Side-chain recognition between a minibinder and the SNT2 BAH domain

The target was the BAH domain of SNT2, an E3 ubiquitin-protein ligase from Saccharomyces cerevisiae.

Target sequence: VLLSANDTIYMISEPAGEPYYVGRVVNFVSKPEFSNTIHEAIKTTSVFPAKFFQVRMNWFYRPRDIQEHVNTFNPRLVYASLHQDICPISSYRGKCSIFHKDEVFDVLPNEKECIIRPNIFYFDELFDRYTLKYYKVY

The site comprised an exposed strand edge, an adjoining hydrophobic patch, and a surrounding surface of aromatic and charged residues. A minibinder of 93 residues was modelled against it.

Starting binder sequence: RRPIFSEDDNVISKIEWDLLTRLRAKVLAEAEANMTPEQRAAREARRRRRPRRFPPEEGEAPGEFSLEELREGLRAALETGDPEFEAVRRRYQ

Binder residues 10 to 14 paired through their backbone with target Lys136 and Tyr138. The binder's first helix set Trp17 against target Phe60, Ala80, Phe123 and Leu126, then continued toward target Arg56. A long loop crossed target Tyr61 and Arg129, and the third helix began beside target Tyr135.

All structures and binding effects here were computed, not measured, and may be mistaken. Each variant was made by mutating the parent, meaning the best binder up to that point.

1. Arg50Gly/Arg53Ala/Ser66Pro altered the binder's long loop, where Arg53 formed a salt bridge with target Glu68, Ser66 grazed target Tyr130, and Arg50 had no lasting partner. The variant was predicted to stabilize the complex and became the parent. The Gly50 backbone hydrogen-bonded to target Asp85, Ala53 fitted against target Tyr61, Asp65, Ile66 and Phe127, and Pro66 rested on target Tyr130. Smaller side chains may have let the loop settle closer, although no mutation was tested alone.

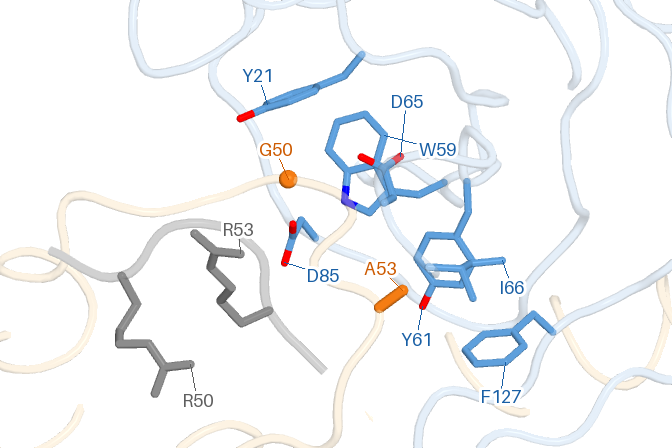
Arg53Ala and Arg50Gly, with the old binder laid onto the new pose, old side chains gray, new ones orange, and target residues including Tyr61, Asp85 and Phe127 blue. Only one of the repeated predictions is pictured each time, with dashes for its possible hydrogen bonds; the text goes by what most predictions agree on, which may be fewer bonds.

2. Ile12Val/Gly50Pro/Pro55Ala/Pro66Ser shortened the binder strand residue that touched target Leu126 and Val137, and replaced loop residues contacting target Asp85, Arg129 and Tyr130. These mutations were predicted to destabilize the complex. Val12 kept the strand pairing and met target Tyr135, while Pro50 moved to target Tyr21 and Trp59. Neither Ala55 nor Ser66 maintained the packing on target Tyr130, a plausible source of the loss.

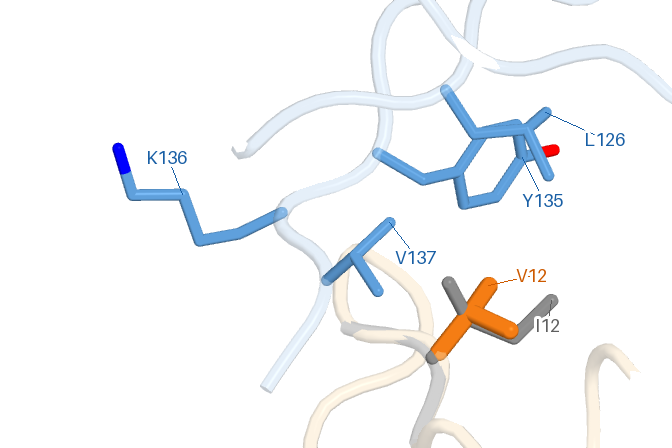
Ile12Val beside target Leu126, Tyr135, Lys136 and Val137.

3. In Ser13Thr/Trp17Phe/Gly50Pro/Ala53Pro, the outgoing serine touched target Tyr138, the tryptophan covered the hydrophobic patch and hydrogen-bonded to the target Ser81 backbone, and the loop residues met target Asp85 and Tyr61. Predicted stability was about the same, and the parent was retained. Phe17 lacked the hydrogen bond but preserved most of the packing, and Pro53 kept the alanine's partners. The indole hydrogen bond thus appeared dispensable.

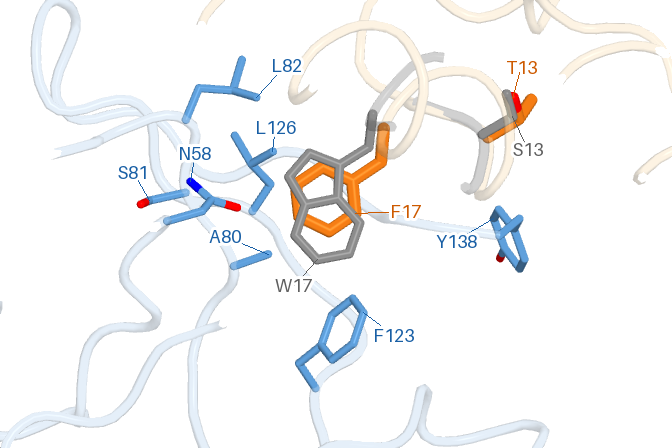
Trp17Phe and Ser13Thr with target Ser81, Leu82, Phe123, Leu126 and Tyr138.

4. Ile12Val/Arg47Gln/Phe54Gly replaced the isoleucine lying on target Leu126 and Val137, a loop arginine without a steady partner, and a phenylalanine whose backbone bonded to target Arg129. The complex was predicted to be about as stable as before. Val12 and Gly54 both made backbone hydrogen bonds to the same partners as their predecessors, suggesting that the main chain did much of the work there.

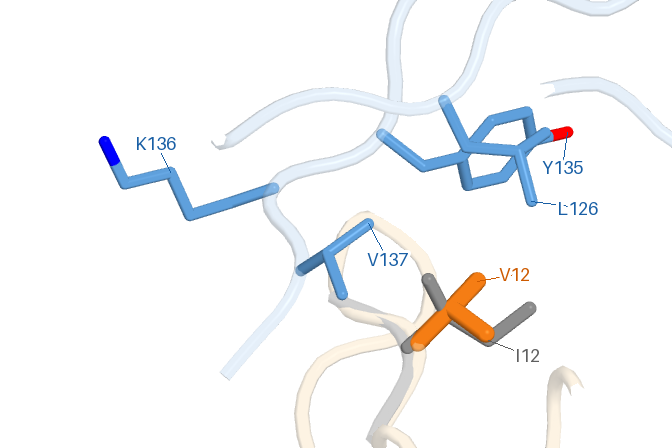
Ile12Val near target Leu126, Tyr135 and Val137.

5. Ile12Val/Gly50Pro/Ala53Pro/Pro66Ser changed the strand contact with target Leu126 and the loop contacts with target Asp85, Phe127 and Tyr130. The combination was predicted to destabilize the complex. The loop shifted, taking Pro50 toward target Glu14 and Pro53 away from target Ile66 and Phe127. Pro66Ser again loosened the contact with target Tyr130 and was the likeliest cause, since each of the other mutations had appeared in a neutral variant.

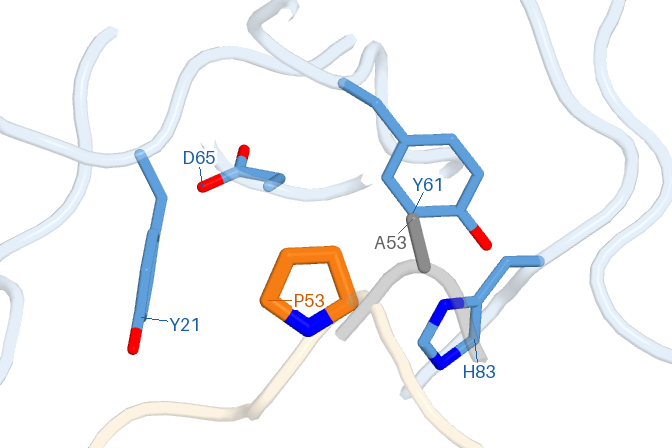
Ala53Pro among target Tyr21, Tyr61, Asp65 and His83, with the old binder laid onto the new pose.

6. Trp17Leu/Ala53Pro/Pro55Ala/Glu72Arg exchanged the tryptophan on the hydrophobic patch, loop residues touching target Tyr61 and Tyr130, and a third-helix glutamate with no regular contact. Little change in stability was predicted. Leu17 reached only target Phe123 and Val137, and neither Ala55 nor Arg72 engaged the target. The contacts did not explain why the reduced packing cost so little.

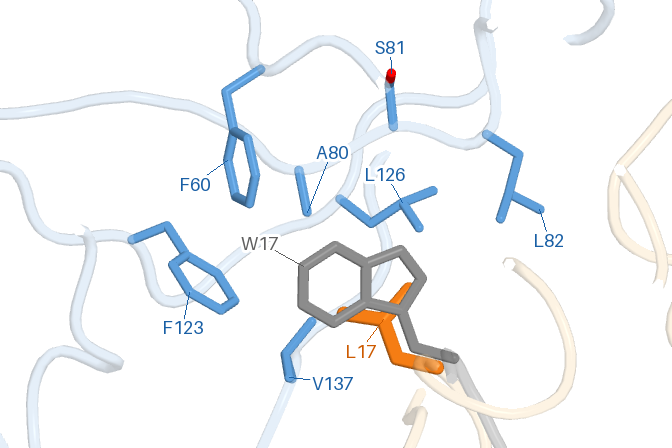
Trp17Leu with target Phe60, Phe123, Leu126 and Val137.

7. Trp17Phe/Pro51Ile/Arg52Ile replaced the same tryptophan, a loop proline resting on target Tyr21, Trp59 and Tyr61, and an arginine bonded through its backbone to target Arg129. The variant was predicted to leave stability essentially unchanged. Ile51 met the same three aromatic residues and Ile52 kept the backbone bond, so similar contacts probably accounted for the similar result.

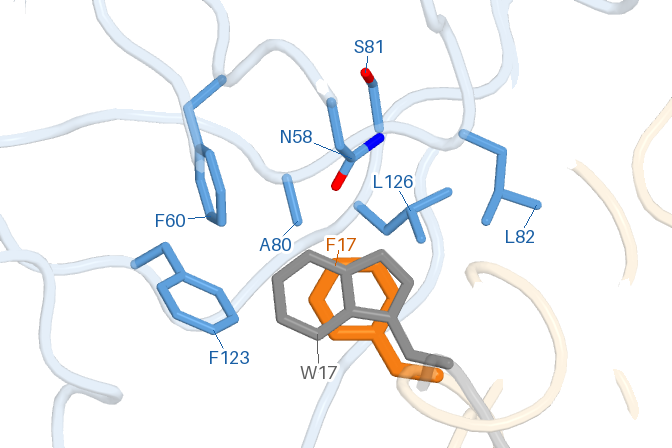
Trp17Phe beside target Phe60, Ala80, Leu82 and Phe123.

8. Ile12Trp/Arg52Leu/Pro56Phe/Glu68Leu affected the strand packing on target Leu126 and Val137, loop contacts with target Arg129 and Tyr130, and a third-helix hydrogen bond to target Tyr135. It was predicted to destabilize the complex greatly. Trp12 reached target Leu82, which binder Leu20 ceased to touch, and Leu68 could not supply the glutamate's hydrogen bond. Crowding beside the strand and the lost polar contact may have outweighed the new packing by Leu52.

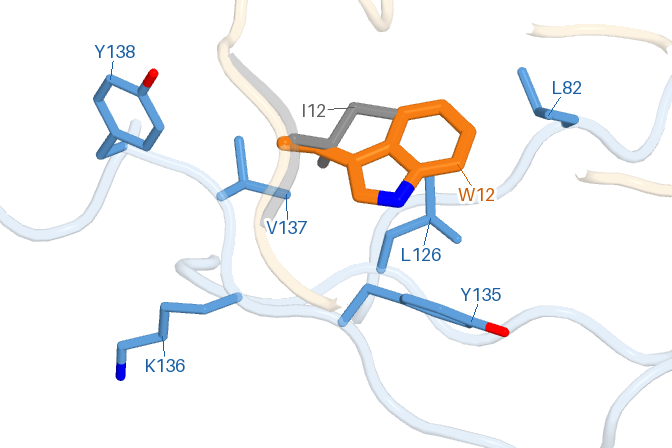
Ile12Trp among target Leu82, Leu126, Tyr135 and Val137.

9. In Ile12Val/Arg24Gln/Ala29Glu/Phe54Gly, the original residues respectively touched target Leu126 and Val137, contacted target Leu82 and Gln84, grazed target Arg56, and bonded to target Arg129. A slight stabilization of the complex was predicted, and all four mutations passed into the new parent. Glu29, on the first helix, gained a salt bridge with target Arg56 and a hydrogen bond to target Asn27. This charge pairing was a likely contributor, as Ile12Val and Phe54Gly had brought no gain in variant 4.

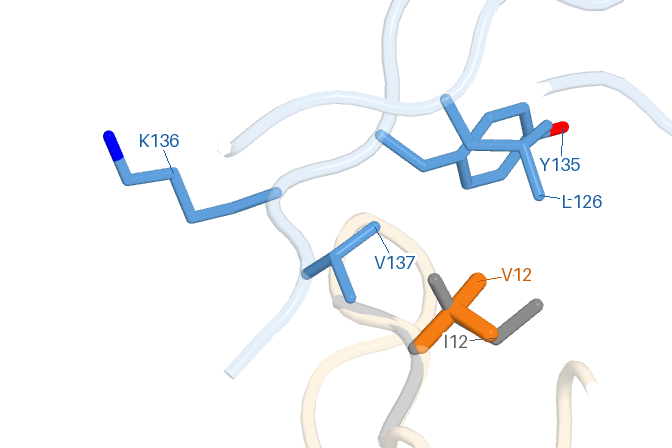
Ile12Val with target Leu126, Tyr135, Lys136 and Val137.

10. Asp9Phe/Trp17Glu/Pro51Leu replaced an aspartate at the fringe of target Tyr135, the tryptophan on the hydrophobic patch, and the proline against target Tyr21, Trp59, Tyr61 and Asp65. The variant was predicted to destabilize the complex severely. The binder could not be placed reliably, so no new contacts could be assigned. The cost of burying a carboxylate on the nonpolar patch offered one possible explanation.

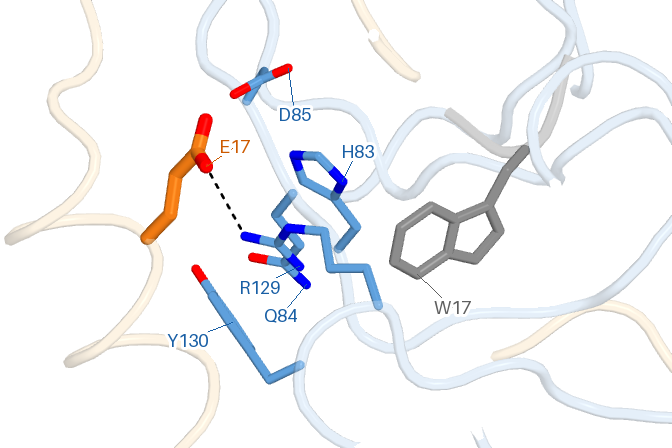
Trp17Glu with target His83, Gln84, Asp85, Arg129 and Tyr130, the old binder laid onto the new pose.

11. Leu20Ile/Glu32Tyr/Arg49Lys/Gly54Tyr altered two helix residues, which met target Leu82 and Arg56, and two loop residues, which met target Asp85 to Cys87 and Arg129. The predicted effect was negligible. Tyr32 gave up the salt bridge to target Arg56, but Lys49 hydrogen-bonded to target Ser91 and binder Asp18 paired with target Arg24. Gains and losses may have cancelled.

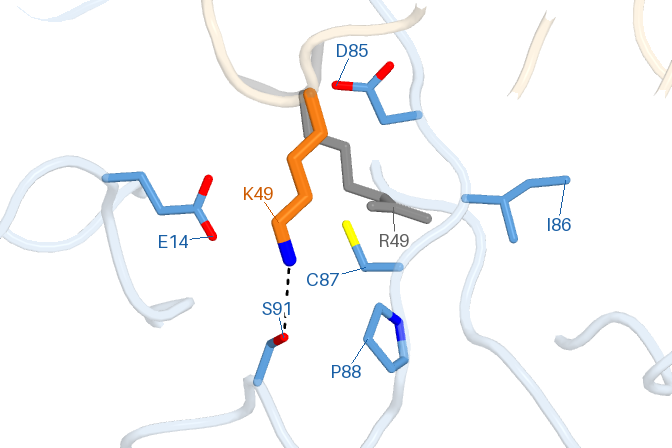
Arg49Lys near target Glu14, Asp85, Cys87 and Ser91.

12. Val12Ile/Trp17Tyr/Gln24Arg/Leu67Ile reversed two earlier mutations, at residues touching target Tyr135 and Gln84. It also replaced the tryptophan on the patch and the third-helix leucine lying on target Leu82, Leu126 and Tyr135. Together these were predicted to destabilize the complex slightly. Tyr17 lacked the contact with target Phe60, and Ile67 that with target Leu126, perhaps reflecting a less snug nonpolar fit.

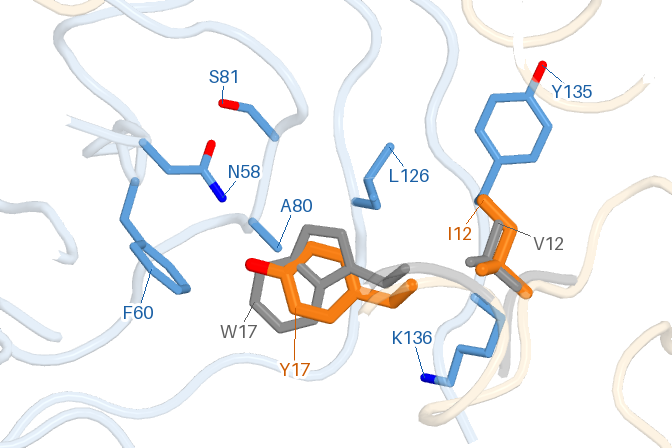
Trp17Tyr and Val12Ile with target Phe60, Ala80, Leu126 and Tyr135.

13. Trp17Phe/Arg47Gln/Phe65Leu changed the residue covering the patch, an arginine now hydrogen-bonded to the target Ile86 backbone, and a loop phenylalanine that skimmed target Tyr130. The variant was predicted neither to stabilize nor to destabilize the complex. Phe17 again covered the patch, Leu65 remained peripheral, and Gln47 lost the hydrogen bond, which apparently mattered little.

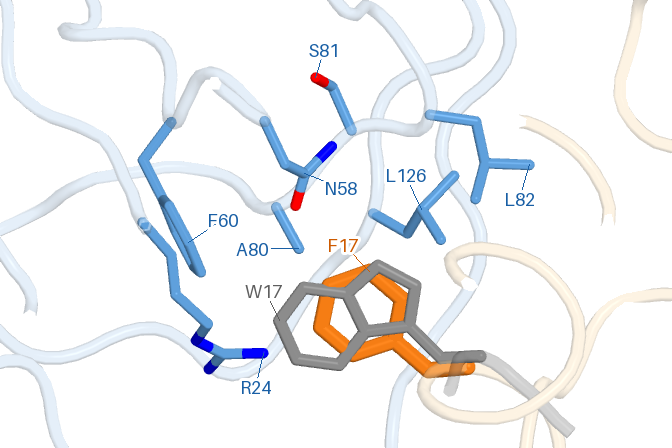
Trp17Phe near target Arg24, Phe60, Leu82 and Leu126.

14. Asp9Pro/Trp17Phe/Arg47Gln combined the same changes at the patch and at target Ile86 with replacement of the aspartate bordering target Tyr135. Predicted stability stayed close to that of the parent. Pro9 and Gln47 made only glancing contacts, while Phe17 lay on target Phe60, Ala80, Leu82 and Leu126. The smaller ring again seemed an adequate substitute.

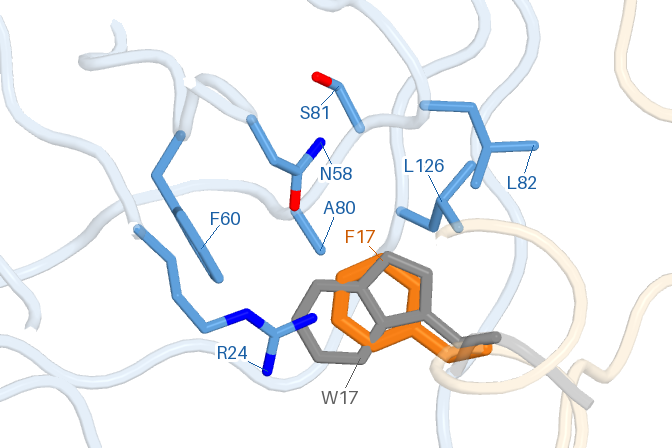
Trp17Phe with target Phe60, Ala80, Ser81 and Leu82.

15. Val11Thr/Trp17Leu/Gly54Ala replaced the strand valine on target Tyr138, the tryptophan on the patch, and the glycine bonded to the target Arg129 backbone. No appreciable change in stability was predicted. Leu17 covered less of the patch and Ala54 lost the bond, but Thr11 touched both target Lys136 and Tyr138. Threonine, branched like valine, probably suited the strand, and extra packing nearby may have offset the losses.

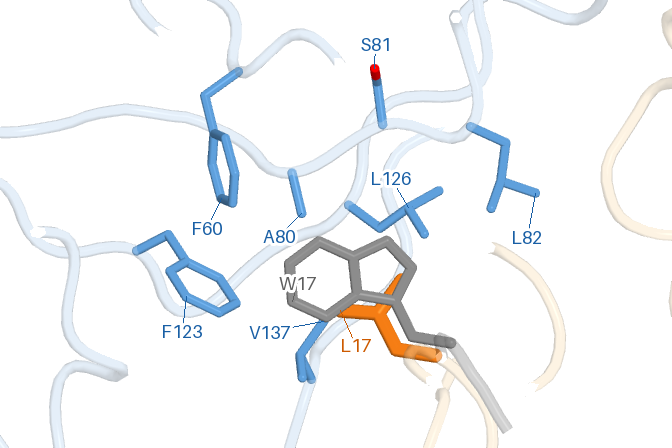
Trp17Leu beside target Phe60, Leu82, Phe123 and Val137.

16. In Lys14His/Thr21Tyr/Gly54Trp, the outgoing lysine formed a salt bridge with target Glu103, the threonine touched target Asn58, and the glycine bonded to target Arg129. The mutations were predicted to destabilize the complex. His14 lost the salt bridge, and Trp54 reached target Ile66 and Gln67. Binder Tyr21 spread onto target Arg24 and Val26, while binder Trp17 lost its contacts with target Arg24 and Ser81. The added bulk may have disturbed the seating of the helix.

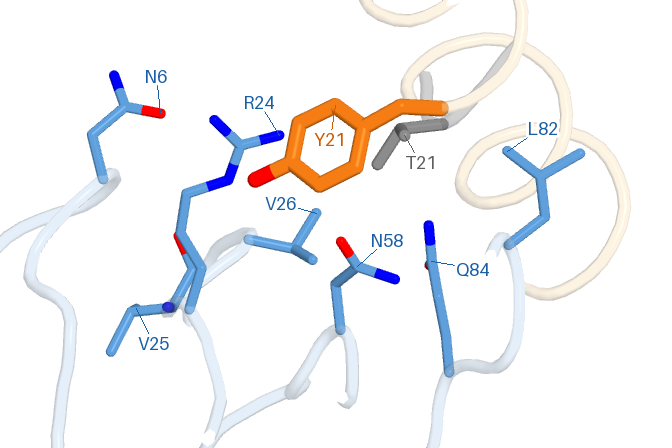
Binder Thr21Tyr among target Arg24, Val25, Val26, Asn58 and Gln84.

17. Asp9Pro/Trp17Phe/Arg22Leu/Gly73Leu changed the residues beside target Tyr135 and on the patch, along with two helical residues that had no persistent target contact. The variant was predicted to stabilize the complex and became the parent. Phe17 occupied the patch, binder Asp18 paired with target Arg24, and neither leucine engaged the target. Comparison with variant 14 pointed toward the leucines, which may have steadied the binder's own helices, although retaining Arg47 was another difference.

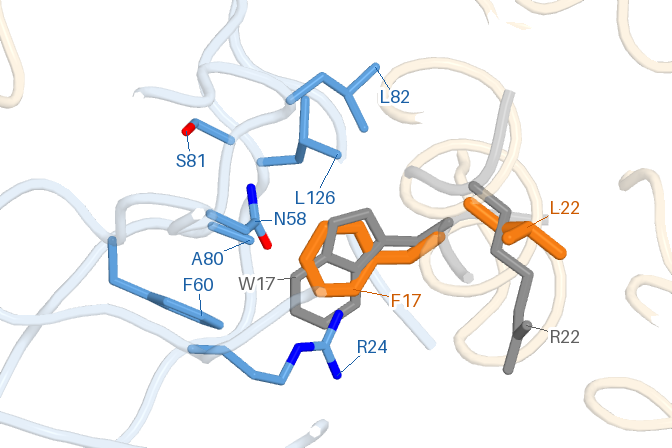
Trp17Phe and Arg22Leu with target Arg24, Phe60, Leu82 and Leu126.

18. Asn10Asp/Glu29Ala/Ala53Pro/Gly54Pro replaced an asparagine hydrogen-bonded to target Lys133, the glutamate engaging target Asn27 and Arg56, and loop residues contacting target Ile66, Phe127 and Arg129. This set was predicted to destabilize the complex. Asp10 gained a salt bridge with target Lys133, but Ala29 lost both polar interactions. That loss, possibly compounded by two stiff prolines in the loop, was a reasonable explanation.

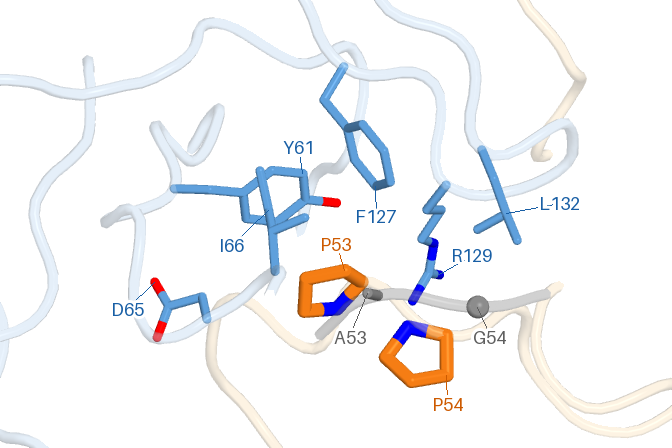
Ala53Pro and Gly54Pro beside target Tyr61, Ile66, Phe127 and Arg129.

19. Lys14Leu/Phe17Thr/Ala25Ser/Arg49Ile exchanged the lysine paired with target Glu103, the ring on the patch, an alanine near target Val26, and the arginine paired with target Glu14. The complex was predicted to remain about as stable, and the parent was kept. Thr17, Ser25 and Ile49 made only marginal contacts, whereas Leu14 added packing on target Phe123 and Val137. This may have compensated in part, but the contacts did not fully explain the tolerance.

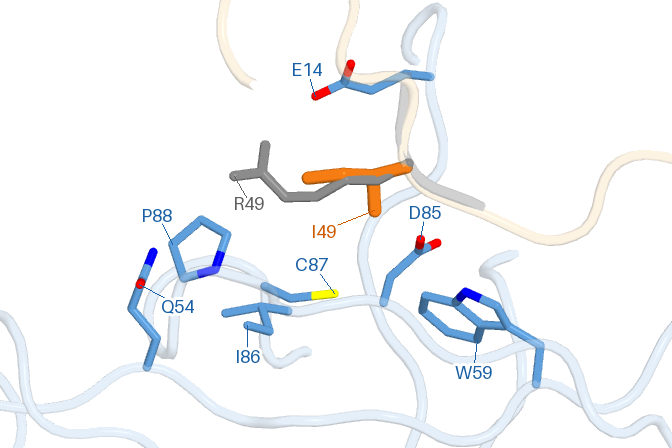
Arg49Ile near target Glu14, Asp85, Ile86, Cys87 and Pro88.

The best design overall was variant 17, which was predicted to form a far more stable complex than the starting binder, with a confidently modelled interface. It carried the mutations of variants 1, 9 and 17.

Final binder sequence: RRPIFSEDPNVVSKIEFDLLTLLQAKVLEEAEANMTPEQRAAREARRRRGPRAGPPEEGEAPGEFPLEELRELLRAALETGDPEFEAVRRRYQ

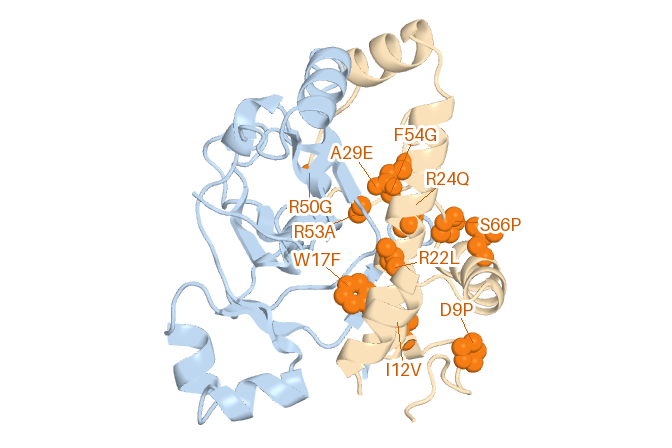
The whole final complex, with the target pale blue, the binder pale orange, and side chains that differ from the start as orange spheres.

The predictions favored a binder whose residues 10 to 14 paired with the backbone of target Lys136 and Tyr138, with a compact branched side chain, valine or isoleucine, at position 12. Binder Phe17, Leu20 and Leu67 covered the nonpolar surface around target Leu82 and Leu126, although position 17 accepted several uncharged residues. Farther along the first helix, the preferred designs had a small threonine at 21 and a glutamate at 29 facing target Asn27 and Arg56.

In the binder's loop, the predictions favored small residues at 50, 53 and 54, a nonpolar residue at 51 against target Tyr21, Trp59 and Tyr61, and proline at 66 against target Tyr130. Leucines at binder positions 22 and 73 may have helped from outside the interface. The changes to avoid, each inferred from variants with several mutations, were large aromatic residues at 12 or 21, a negative charge at 17, and removal of binder Glu29, Pro66 or Glu68.